# Shaping a minibinder for the SPP1 head-tail adaptor

The target, the bacteriophage SPP1 head-tail adaptor from an uncultured Caudovirales phage: MKATTPTNGVAIQPIVYPLNEGTATRMTVLVLNFETTATTCTTYWQLLTEDGKQLSQGNYTLTEEEFLTWGTDNNVVNEYVADAIGVVII

The starting minibinder, 91 residues long: QSIKEQLAEIVEELIAVFKNNPGEAADFYREEYKLRRKKVEKVIKGKKKEKREKALEHFDEMFEFMLKNRGSPDIPQIGRRWARKIRHALQ

Here is the predicted structure of the unmutated complex.
């Protein structure tokens, strides 16, 4: 499941990456596959420039409470990741 | 076979119903759901009444959300997340 679109993500407060010569303005989140017996799941996140250049990436594993309480609004996953990595969704 | 594994199989069966039968009318999915709900009732019958009722409430919520999202690639993750909620109710 993709919590964001593959090419646009959610808008974030800009983060300057001077060594990579870019500004991250988008975040994408992909929920990786998990088994029916799982107690949580792992996501793959990216921070991208507006035109799609990857400036940072990583994984975030939801806490069991986050996974259990994640209901019908998939946007909460974007918030879980943003909070974990220190990014502000706008 | 444990309750956890039996519930997982029932959830996977319902996932497969949605994935393999796109474009059916809502009543088709409701009949398949009713069959699986009876299986869940049998699997959990040894649990306390309030736990069984909460687990079935989650199973019903799972079905309604799957039905609302029929045709979505998200159907498997919906089922698998609700499998966790169902198990939690039985603890």
């Amino acid at each position: 499941m993709k919590a964001t679109t593959p090419t646009n993500g959610v808008a974030i407060q800009p983060i300057v990456y001077p060594l990579n010569e870019g500004t991250a303005t988008r975040m994408t989140v992909l929920v990786l596959n998990f088994e029916t017996t799982a107690t949580t799941c792992t996501t793959y996140w990216q921070l991208l420039t507006e035109d799609g250049k990857q400036l940072s990436q990583g994984n975030y594993t939801l806490t069991e409470e986050e996974f259990l309480t994640w209901g019908t609004d998939n946007n909460v996953v974007n918030e879980y990741v943003a909070d974990a990595i220190g990014v502000v969704i706008i | 076979q444990s309750i956890k594994e039996q519930l997982a199989e029932i959830v996977e069966e319902l996932i497969a119903v949605f994935k393999n039968n796109p474009g059916e009318a809502a009543d088709f999915y409701r009949e398949e759901y009713k069959l699986r709900r009876k299986k869940v009732e049998k699997v959990i019958k040894g649990k306390k009444k309030e736990k069984r009722e909460k687990a079935l409430e989650h199973f019903d919520e799972m079905f309604e959300f799957m039905l609302k999202n029929r045709g979505s690639p998200d159907i498997p993750q919906i089922g698998r997340r609700w499998a966790r909620k169902i198990r939690h109710a039985l603890q």

The target site includes Met1, a loop from Asn33 to Thr39, a helical stretch bearing Phe67 and Leu68, and a loop from Trp70 to Thr72. The binder approaches mainly through helix 4, helped by helices 1 and 3. Every structure and binding effect here is a prediction; none is measured.

Each variant mutates the binder and is compared with the working design, the best so far.

## Phe65Met, Arg81Phe, Ala83Gly

Problem: Phe65, in helix 3, rests on target Thr72. In helix 4, Ala83 grazes target Thr36, while Arg81 lies against target Phe34, Phe67 and Trp70 and hydrogen-bonds to the Trp70 and Gly71 backbone. What happens when all three change?

Solution: Predicted binding is far weaker, with no reliable placement. Phenylalanine cannot supply arginine's hydrogen bonds and glycine may loosen the helix, but the effects cannot be separated.

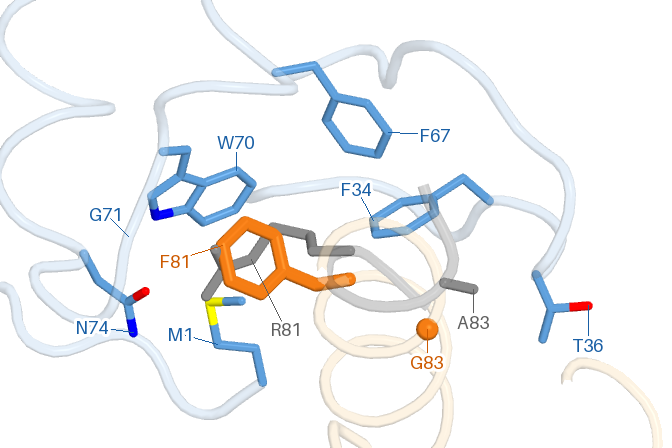
Arg81Phe and Ala83Gly near target Phe34, Thr36 and Trp70, with old side chains gray, new ones orange and target residues blue. Each close-up shows one of several predicted models, with close polar atoms joined by dashes; a bond that most other predictions lack is treated as absent in the text.

## Phe65Trp, Gln77Glu

Problem: Phe65 touches target Thr72, and Gln77 in helix 4 meets target Met1 and Phe34. How do a larger ring and a negative charge fare?

Solution: The variant ranks far lower. Trp65 keeps its contact, and Glu77 adds target Trp70 and a Met1 backbone bond, but binder Arg80 loses target Asn33 and Glu35. Charge may be unwelcome in these greasy surroundings.

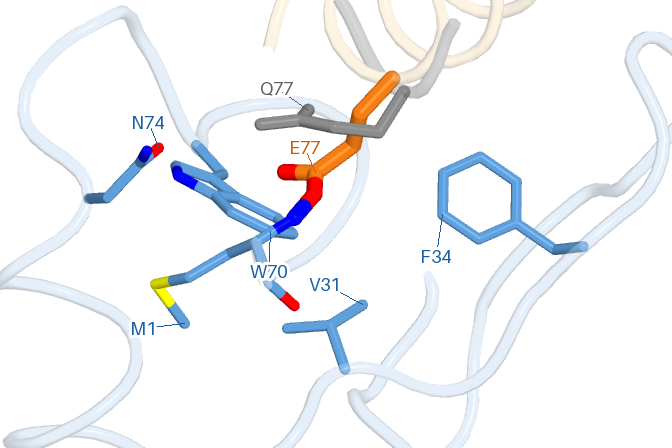
Gln77Glu beside target Met1, Phe34 and Trp70.

## Lys48Glu, Trp82Tyr

Problem: Lys48, in a loop, has no lasting target contact; Trp82 in helix 4 covers target Gly71 and Thr72. What follows from a charge reversal and a smaller ring?

Solution: The pair is predicted to diminish binding. Glu48 stays clear and Tyr82 only skims its partners. That lost coverage may outweigh a new salt bridge from binder Arg84 to target Glu64.

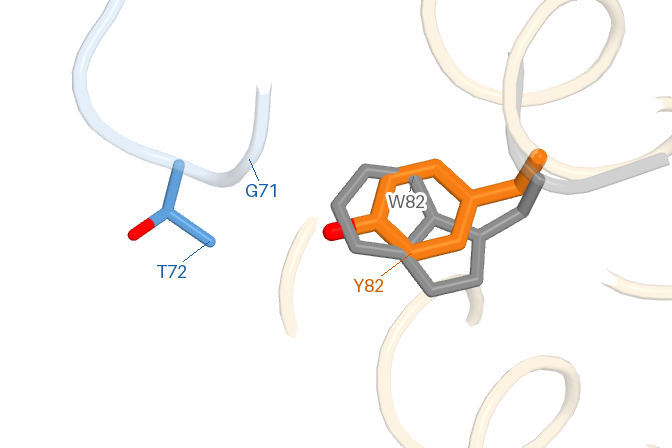
Trp82Tyr beside target Gly71 and Thr72.

## Lys4Phe, Arg80Glu, Lys85Met

Problem: Lys4 in helix 1 touches target Thr37. In helix 4, Arg80 hydrogen-bonds to target Asn33 and lines Phe34 through Thr36, while Lys85 bonds to the target backbone at Leu68 and Trp70. How much do these positive side chains matter?

Solution: By the model, this variant is much less likely to bind and has no dependable position. Hydrogen-bond donors disappear, and Glu80 may repel target Glu35.

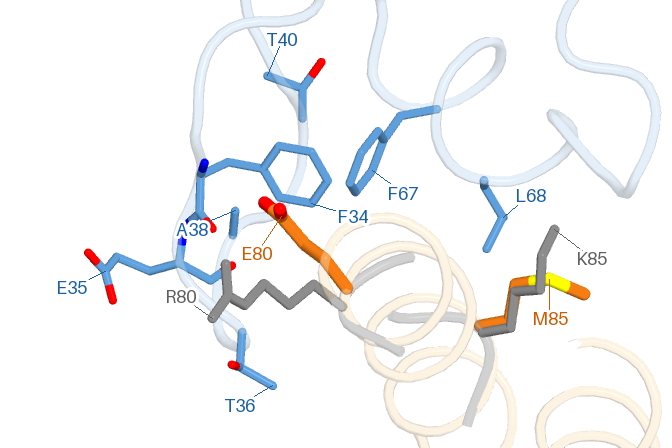
Arg80Glu and Lys85Met, overlaid on the earlier design's pose, near target Glu35 and Leu68.

## Arg80Tyr, Arg81Ala, Lys85Asp

Problem: Arg80 bonds to target Asn33, while Arg81 and Lys85 bond to the backbone around target Trp70. Can tyrosine, alanine and aspartate serve?

Solution: The ranking drops steeply, and the complex is uncertain. Backbone carbonyls need donors, which alanine and aspartate side chains lack, a likely part of the trouble.

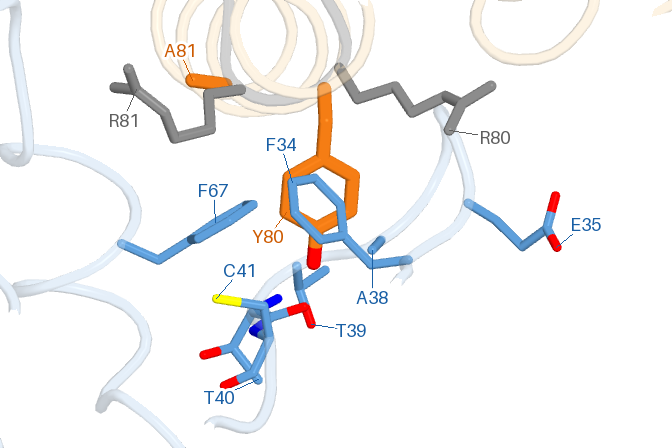
Arg80Tyr and Arg81Ala, overlaid on the earlier design's pose, near target Phe34, Glu35 and Phe67.

## Ala8Pro, Arg81Ala, Arg84Pro

Problem: Ala8 in helix 1 meets target Thr36, Arg81 reaches target Trp70, and Arg84 in helix 4 lies on target Phe67 and Leu68. What do two prolines and an alanine do?

Solution: They are predicted to diminish binding severely, leaving no trustworthy arrangement. Proline interrupts helical hydrogen bonding, so distorted helices may compound the loss of Arg81.

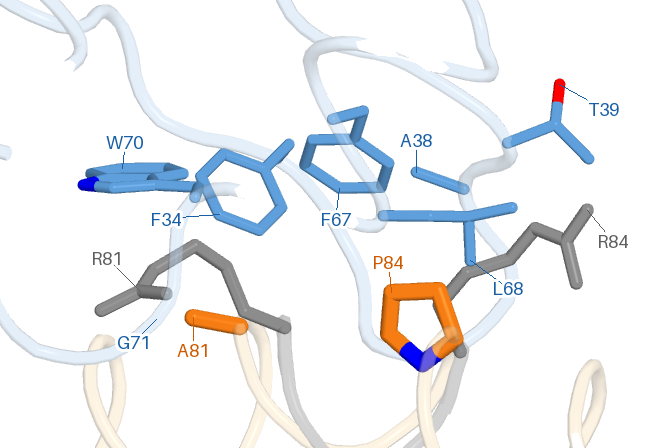
Arg81Ala and Arg84Pro near target Phe67, Leu68 and Trp70.

## Phe65Tyr, Gln77Leu

Problem: Phe65 sits against target Thr72, and Gln77 against target Met1 and Phe34. What if the first gains a hydroxyl and the second turns nonpolar?

Solution: Predicted binding is stronger, and this becomes the working design. Tyr65 keeps its contact and hydrogen-bonds to the target's Thr72 backbone. Leu77 touches target Met1, Asn33 and Phe34, plausibly suiting this largely hydrophobic patch. Either mutation could be responsible.

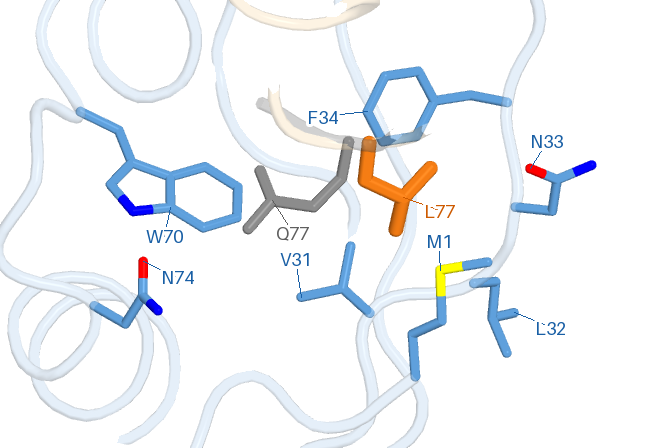
Gln77Leu among target Met1, Asn33 and Phe34.

## Tyr65Arg, Arg80Ser

Problem: Tyr65 bonds to target Thr72, and Arg80 runs along target Asn33 through Thr36. How do a flexible arginine and a short serine compare?

Solution: This variant ranks much lower and finds no convincing fit. Serine is probably too short to span the loop, and position 65 loses its ring.

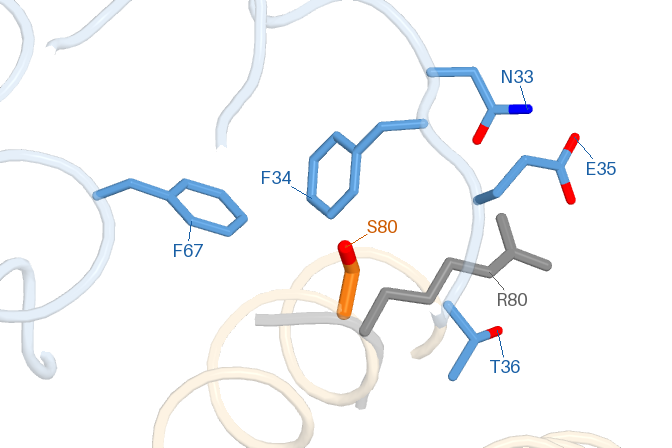
Arg80Ser, overlaid on the earlier design's pose, beside target Asn33 through Thr36.

## Leu77Ile, Arg81Met, His88Val

Problem: Leu77 touches target Met1, Asn33 and Phe34; Arg81 combines aromatic neighbours with backbone bonds; His88 in helix 4 meets target Leu68. Do nonpolar replacements suit them?

Solution: Binding is far less likely, by the model. Ile77 trades target Asn33 for Trp70, and Val88 retains Leu68. Met81 still touches target Phe67 and Trp70 but loses Phe34 and the backbone bonds, suggesting that greasy bulk cannot replace arginine.

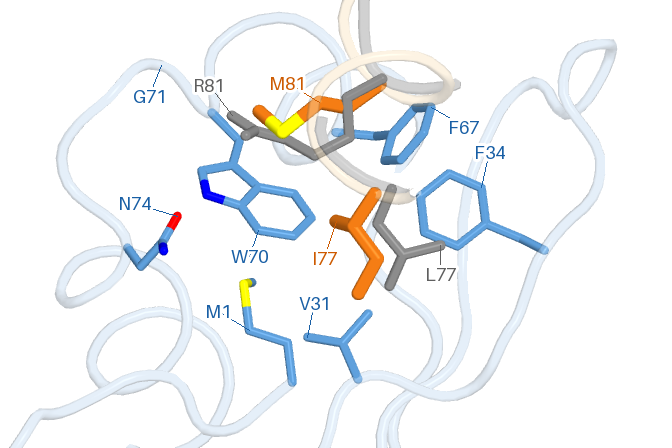
Arg81Met and Leu77Ile near target Phe34, Phe67 and Trp70.

## Asp74Met, Arg84Asn

Problem: In the working design, Asp74 in helix 4 brushes target Met1, and Arg84 touches target Phe67. What does removing both charges do?

Solution: Predicted binding is essentially unchanged, and the working design stays. Met74 makes no persistent contact, while Asn84 keeps target Phe67. Neither charge seems essential, though their effects could cancel.

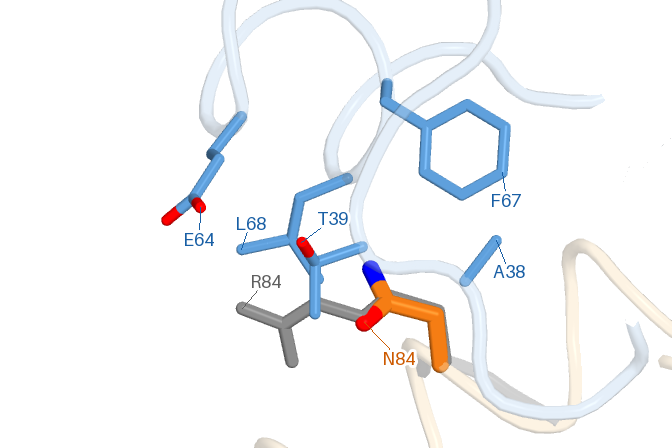
Arg84Asn near target Glu64, Phe67 and Leu68.

## Trp82Tyr, Ala83Tyr, Arg87Leu

Problem: Trp82 covers target Gly71, and Ala83 just reaches target Thr36. Arg87 in helix 4 hydrogen-bonds to the target backbone from Thr36 to Ala38. How does this trio of mutations fare?

Solution: It ranks lower. Tyr82 makes only glancing contact, and Leu87 lets go. Tyr83 presses on target Thr36, perhaps displacing helix 1, whose Lys4, Ala8 and Val11 lose contact. New hydrogen bonds elsewhere apparently do not compensate.

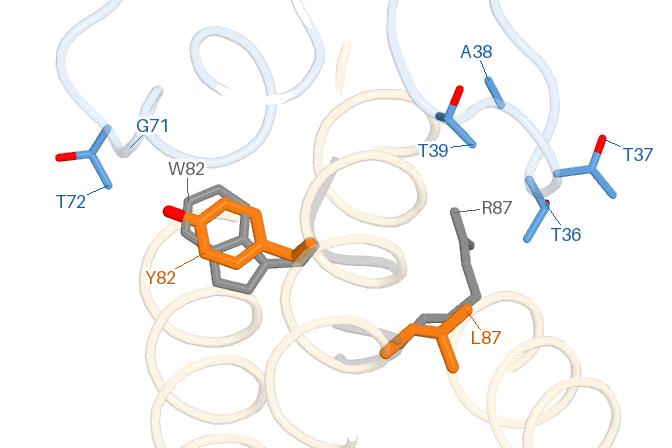
Arg87Leu and Trp82Tyr with target Thr36 through Ala38, Gly71 and Thr72.

## Glu12Asn, Arg84Tyr, His88Tyr

Problem: Glu12 in helix 1 hydrogen-bonds to target Thr36, Arg84 touches target Phe67, and His88 touches target Leu68. What do an amide and two tyrosines bring?

Solution: Together they are predicted to boost binding, and all enter the working design. Asn12 and Tyr88 preserve the old contacts. Tyr84 spreads across target Thr39, Phe67 and Leu68 and hydrogen-bonds to Glu64. That broader fit is a plausible cause, though untested alone.

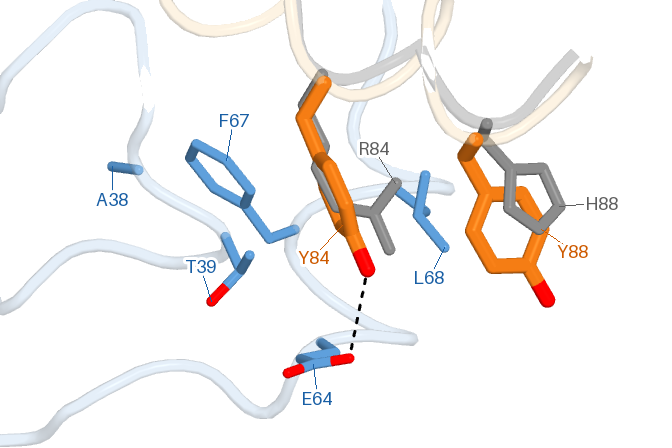
Arg84Tyr and His88Tyr near target Thr39, Glu64, Phe67 and Leu68.

## Asp74Gln, Arg80Leu

Problem: Asp74 touches target Met1, and Arg80 bonds to target Asn33 while lining the adjacent loop. Can neutral residues take over?

Solution: Predicted binding is much weaker. Gln74 bonds to the target's Asn74. Leu80 touches target Met1, Phe34 and Thr36 but loses Asn33 and Glu35. Since an earlier variant tolerates losing Asp74, Arg80Leu is the likelier cause.

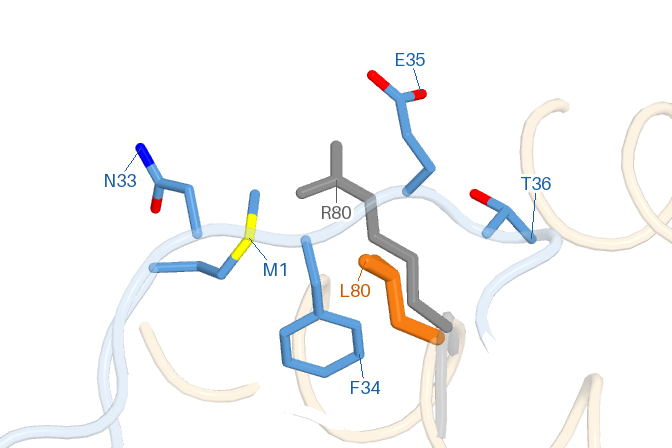
Arg80Leu beside target Met1 and Asn33 through Thr36.

## Ala8Ser, Tyr88Phe

Problem: Ala8 rests on target Thr36, and Tyr88 on target Leu68. What if one gains a hydroxyl and the other loses one?

Solution: The variant is less likely to bind, by the model. Both residues keep their partners, so the contacts leave this unexplained.

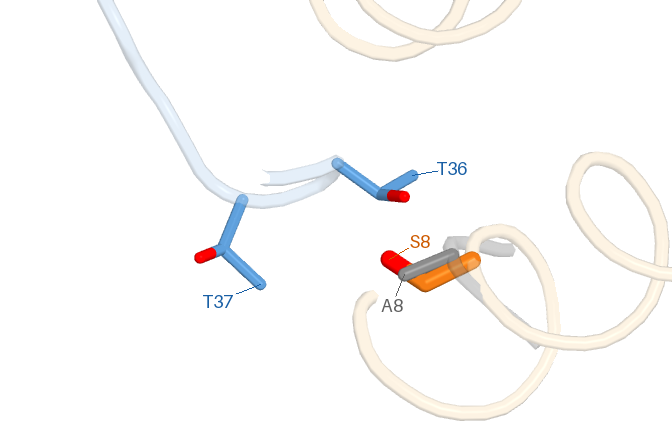
Ala8Ser beside target Thr36 and Thr37.

## Asn12Glu, Tyr65Ile, Arg87His

Problem: Asn12 bonds to target Thr36, Tyr65 to target Thr72, and Arg87 to the target's Thr36 to Ala38 backbone. How do these replacements perform?

Solution: They rank far lower. Glu12 keeps its bond, Ile65 touches without bonding, and His87 disengages. The lost backbone bonds probably matter, despite a new one from binder Lys4 to target Thr37.

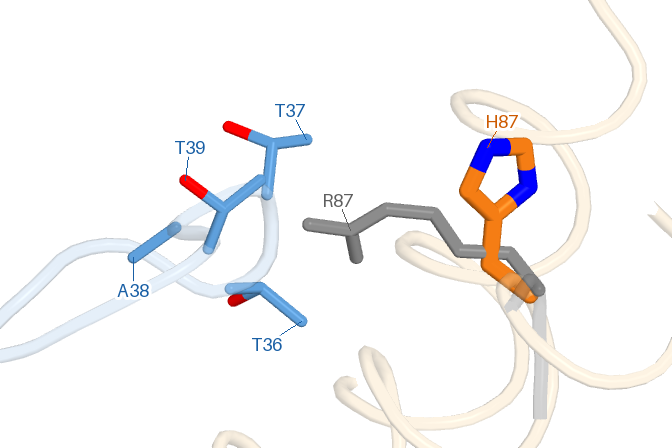
Arg87His beside target Thr36 through Thr39.

## Val11Gly, Asn12Gln, Lys85Thr

Problem: Val11 and Asn12 in helix 1 meet target Thr36, while Lys85 bonds to the target backbone at Leu68 and Trp70. Does side-chain length matter here?

Solution: The mutations are predicted to diminish binding sharply, and placement becomes uncertain. Threonine probably lacks lysine's reach, and glycine removes a contact surface while favoring a looser helix.

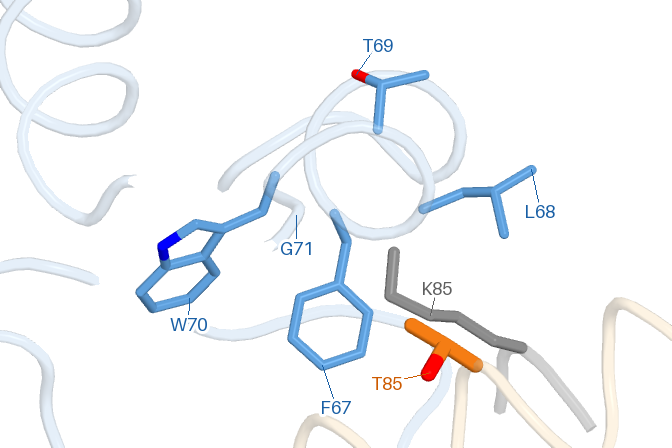
Lys85Thr near target Leu68, Trp70 and Gly71.

## Asp74Pro, Arg81Val

Problem: Asp74 meets target Met1, and Arg81 lies among the target's aromatic rings, bonding to the Trp70 and Gly71 backbone. What do proline and valine offer?

Solution: Far weaker predicted binding follows. Pro74 loses contact. Val81 still touches target Phe34, Phe67 and Trp70 but makes no backbone bonds, again pointing to arginine's polar tip, although proline may contribute.

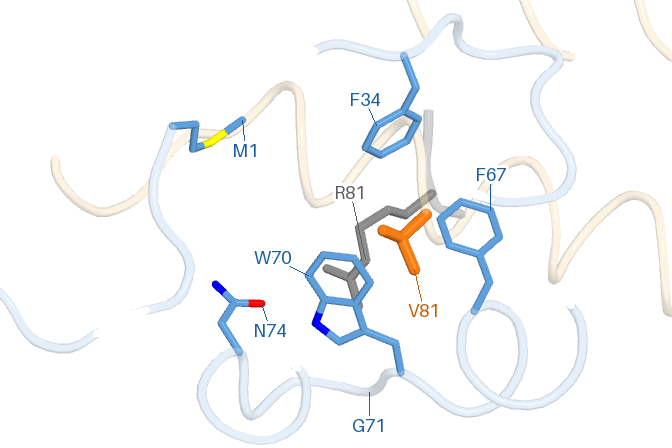
Arg81Val among target Phe34, Phe67, Trp70 and Gly71.

## Lys4Phe, Ala8Val

Problem: Lys4 touches target Thr37, and Ala8 touches target Thr36. How does a more hydrophobic helix 1 fare?

Solution: The variant ranks lower. Phe4 loses contact, while Val8 retains it. The lost contact or valine's poorer fit in a helix may be responsible.

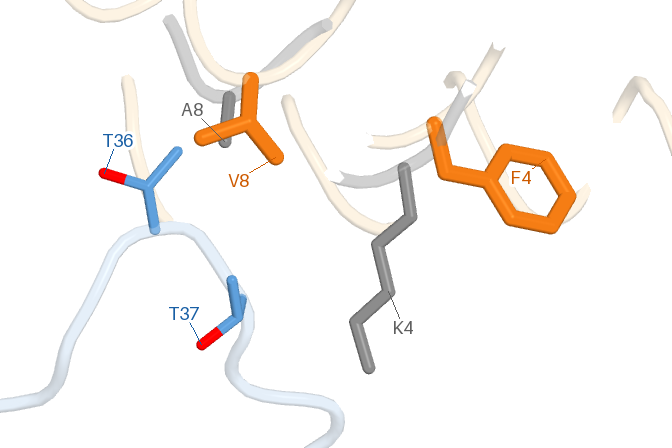
Ala8Val and Lys4Phe beside target Thr36 and Thr37.

## The resulting design

The best design carries Glu12Asn, Phe65Tyr, Gln77Leu, Arg84Tyr and His88Tyr. It ranks higher than the start, and its interface is predicted with confidence.

Its sequence: QSIKEQLAEIVNELIAVFKNNPGEAADFYREEYKLRRKKVEKVIKGKKKEKREKALEHFDEMFEYMLKNRGSPDIPLIGRRWAYKIRYALQ

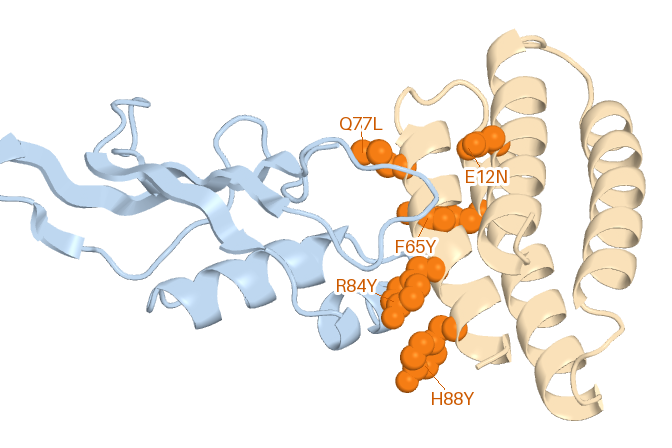
The final complex, with the target pale blue, the binder pale orange and side chains that differ from the start as orange spheres.

## What this target wants

The predictions favor long, positive hydrogen-bond donors on binder helix 4: Arg80 for target Asn33, Arg81 and Lys85 for the backbone around target Trp70, and Arg87 for the Thr36 to Ala38 backbone. Every variant replacing one of them ranks lower, though always with other mutations present.

Around these, they favor Leu77 against target Met1 and Phe34, Trp82 over Gly71, and Tyr88 on Leu68. Tyr65 and Tyr84 each pair ring contact with a hydrogen bond, to target Thr72 and Glu64 respectively. Small Ala8 and Ala83, with Val11 and Asn12, fit around target Thr36.

The predictions argue against proline or glycine within the contacting helices, acidic residues at 77, 80 or 85, and above all trading those hydrogen-bond donors for nonpolar bulk.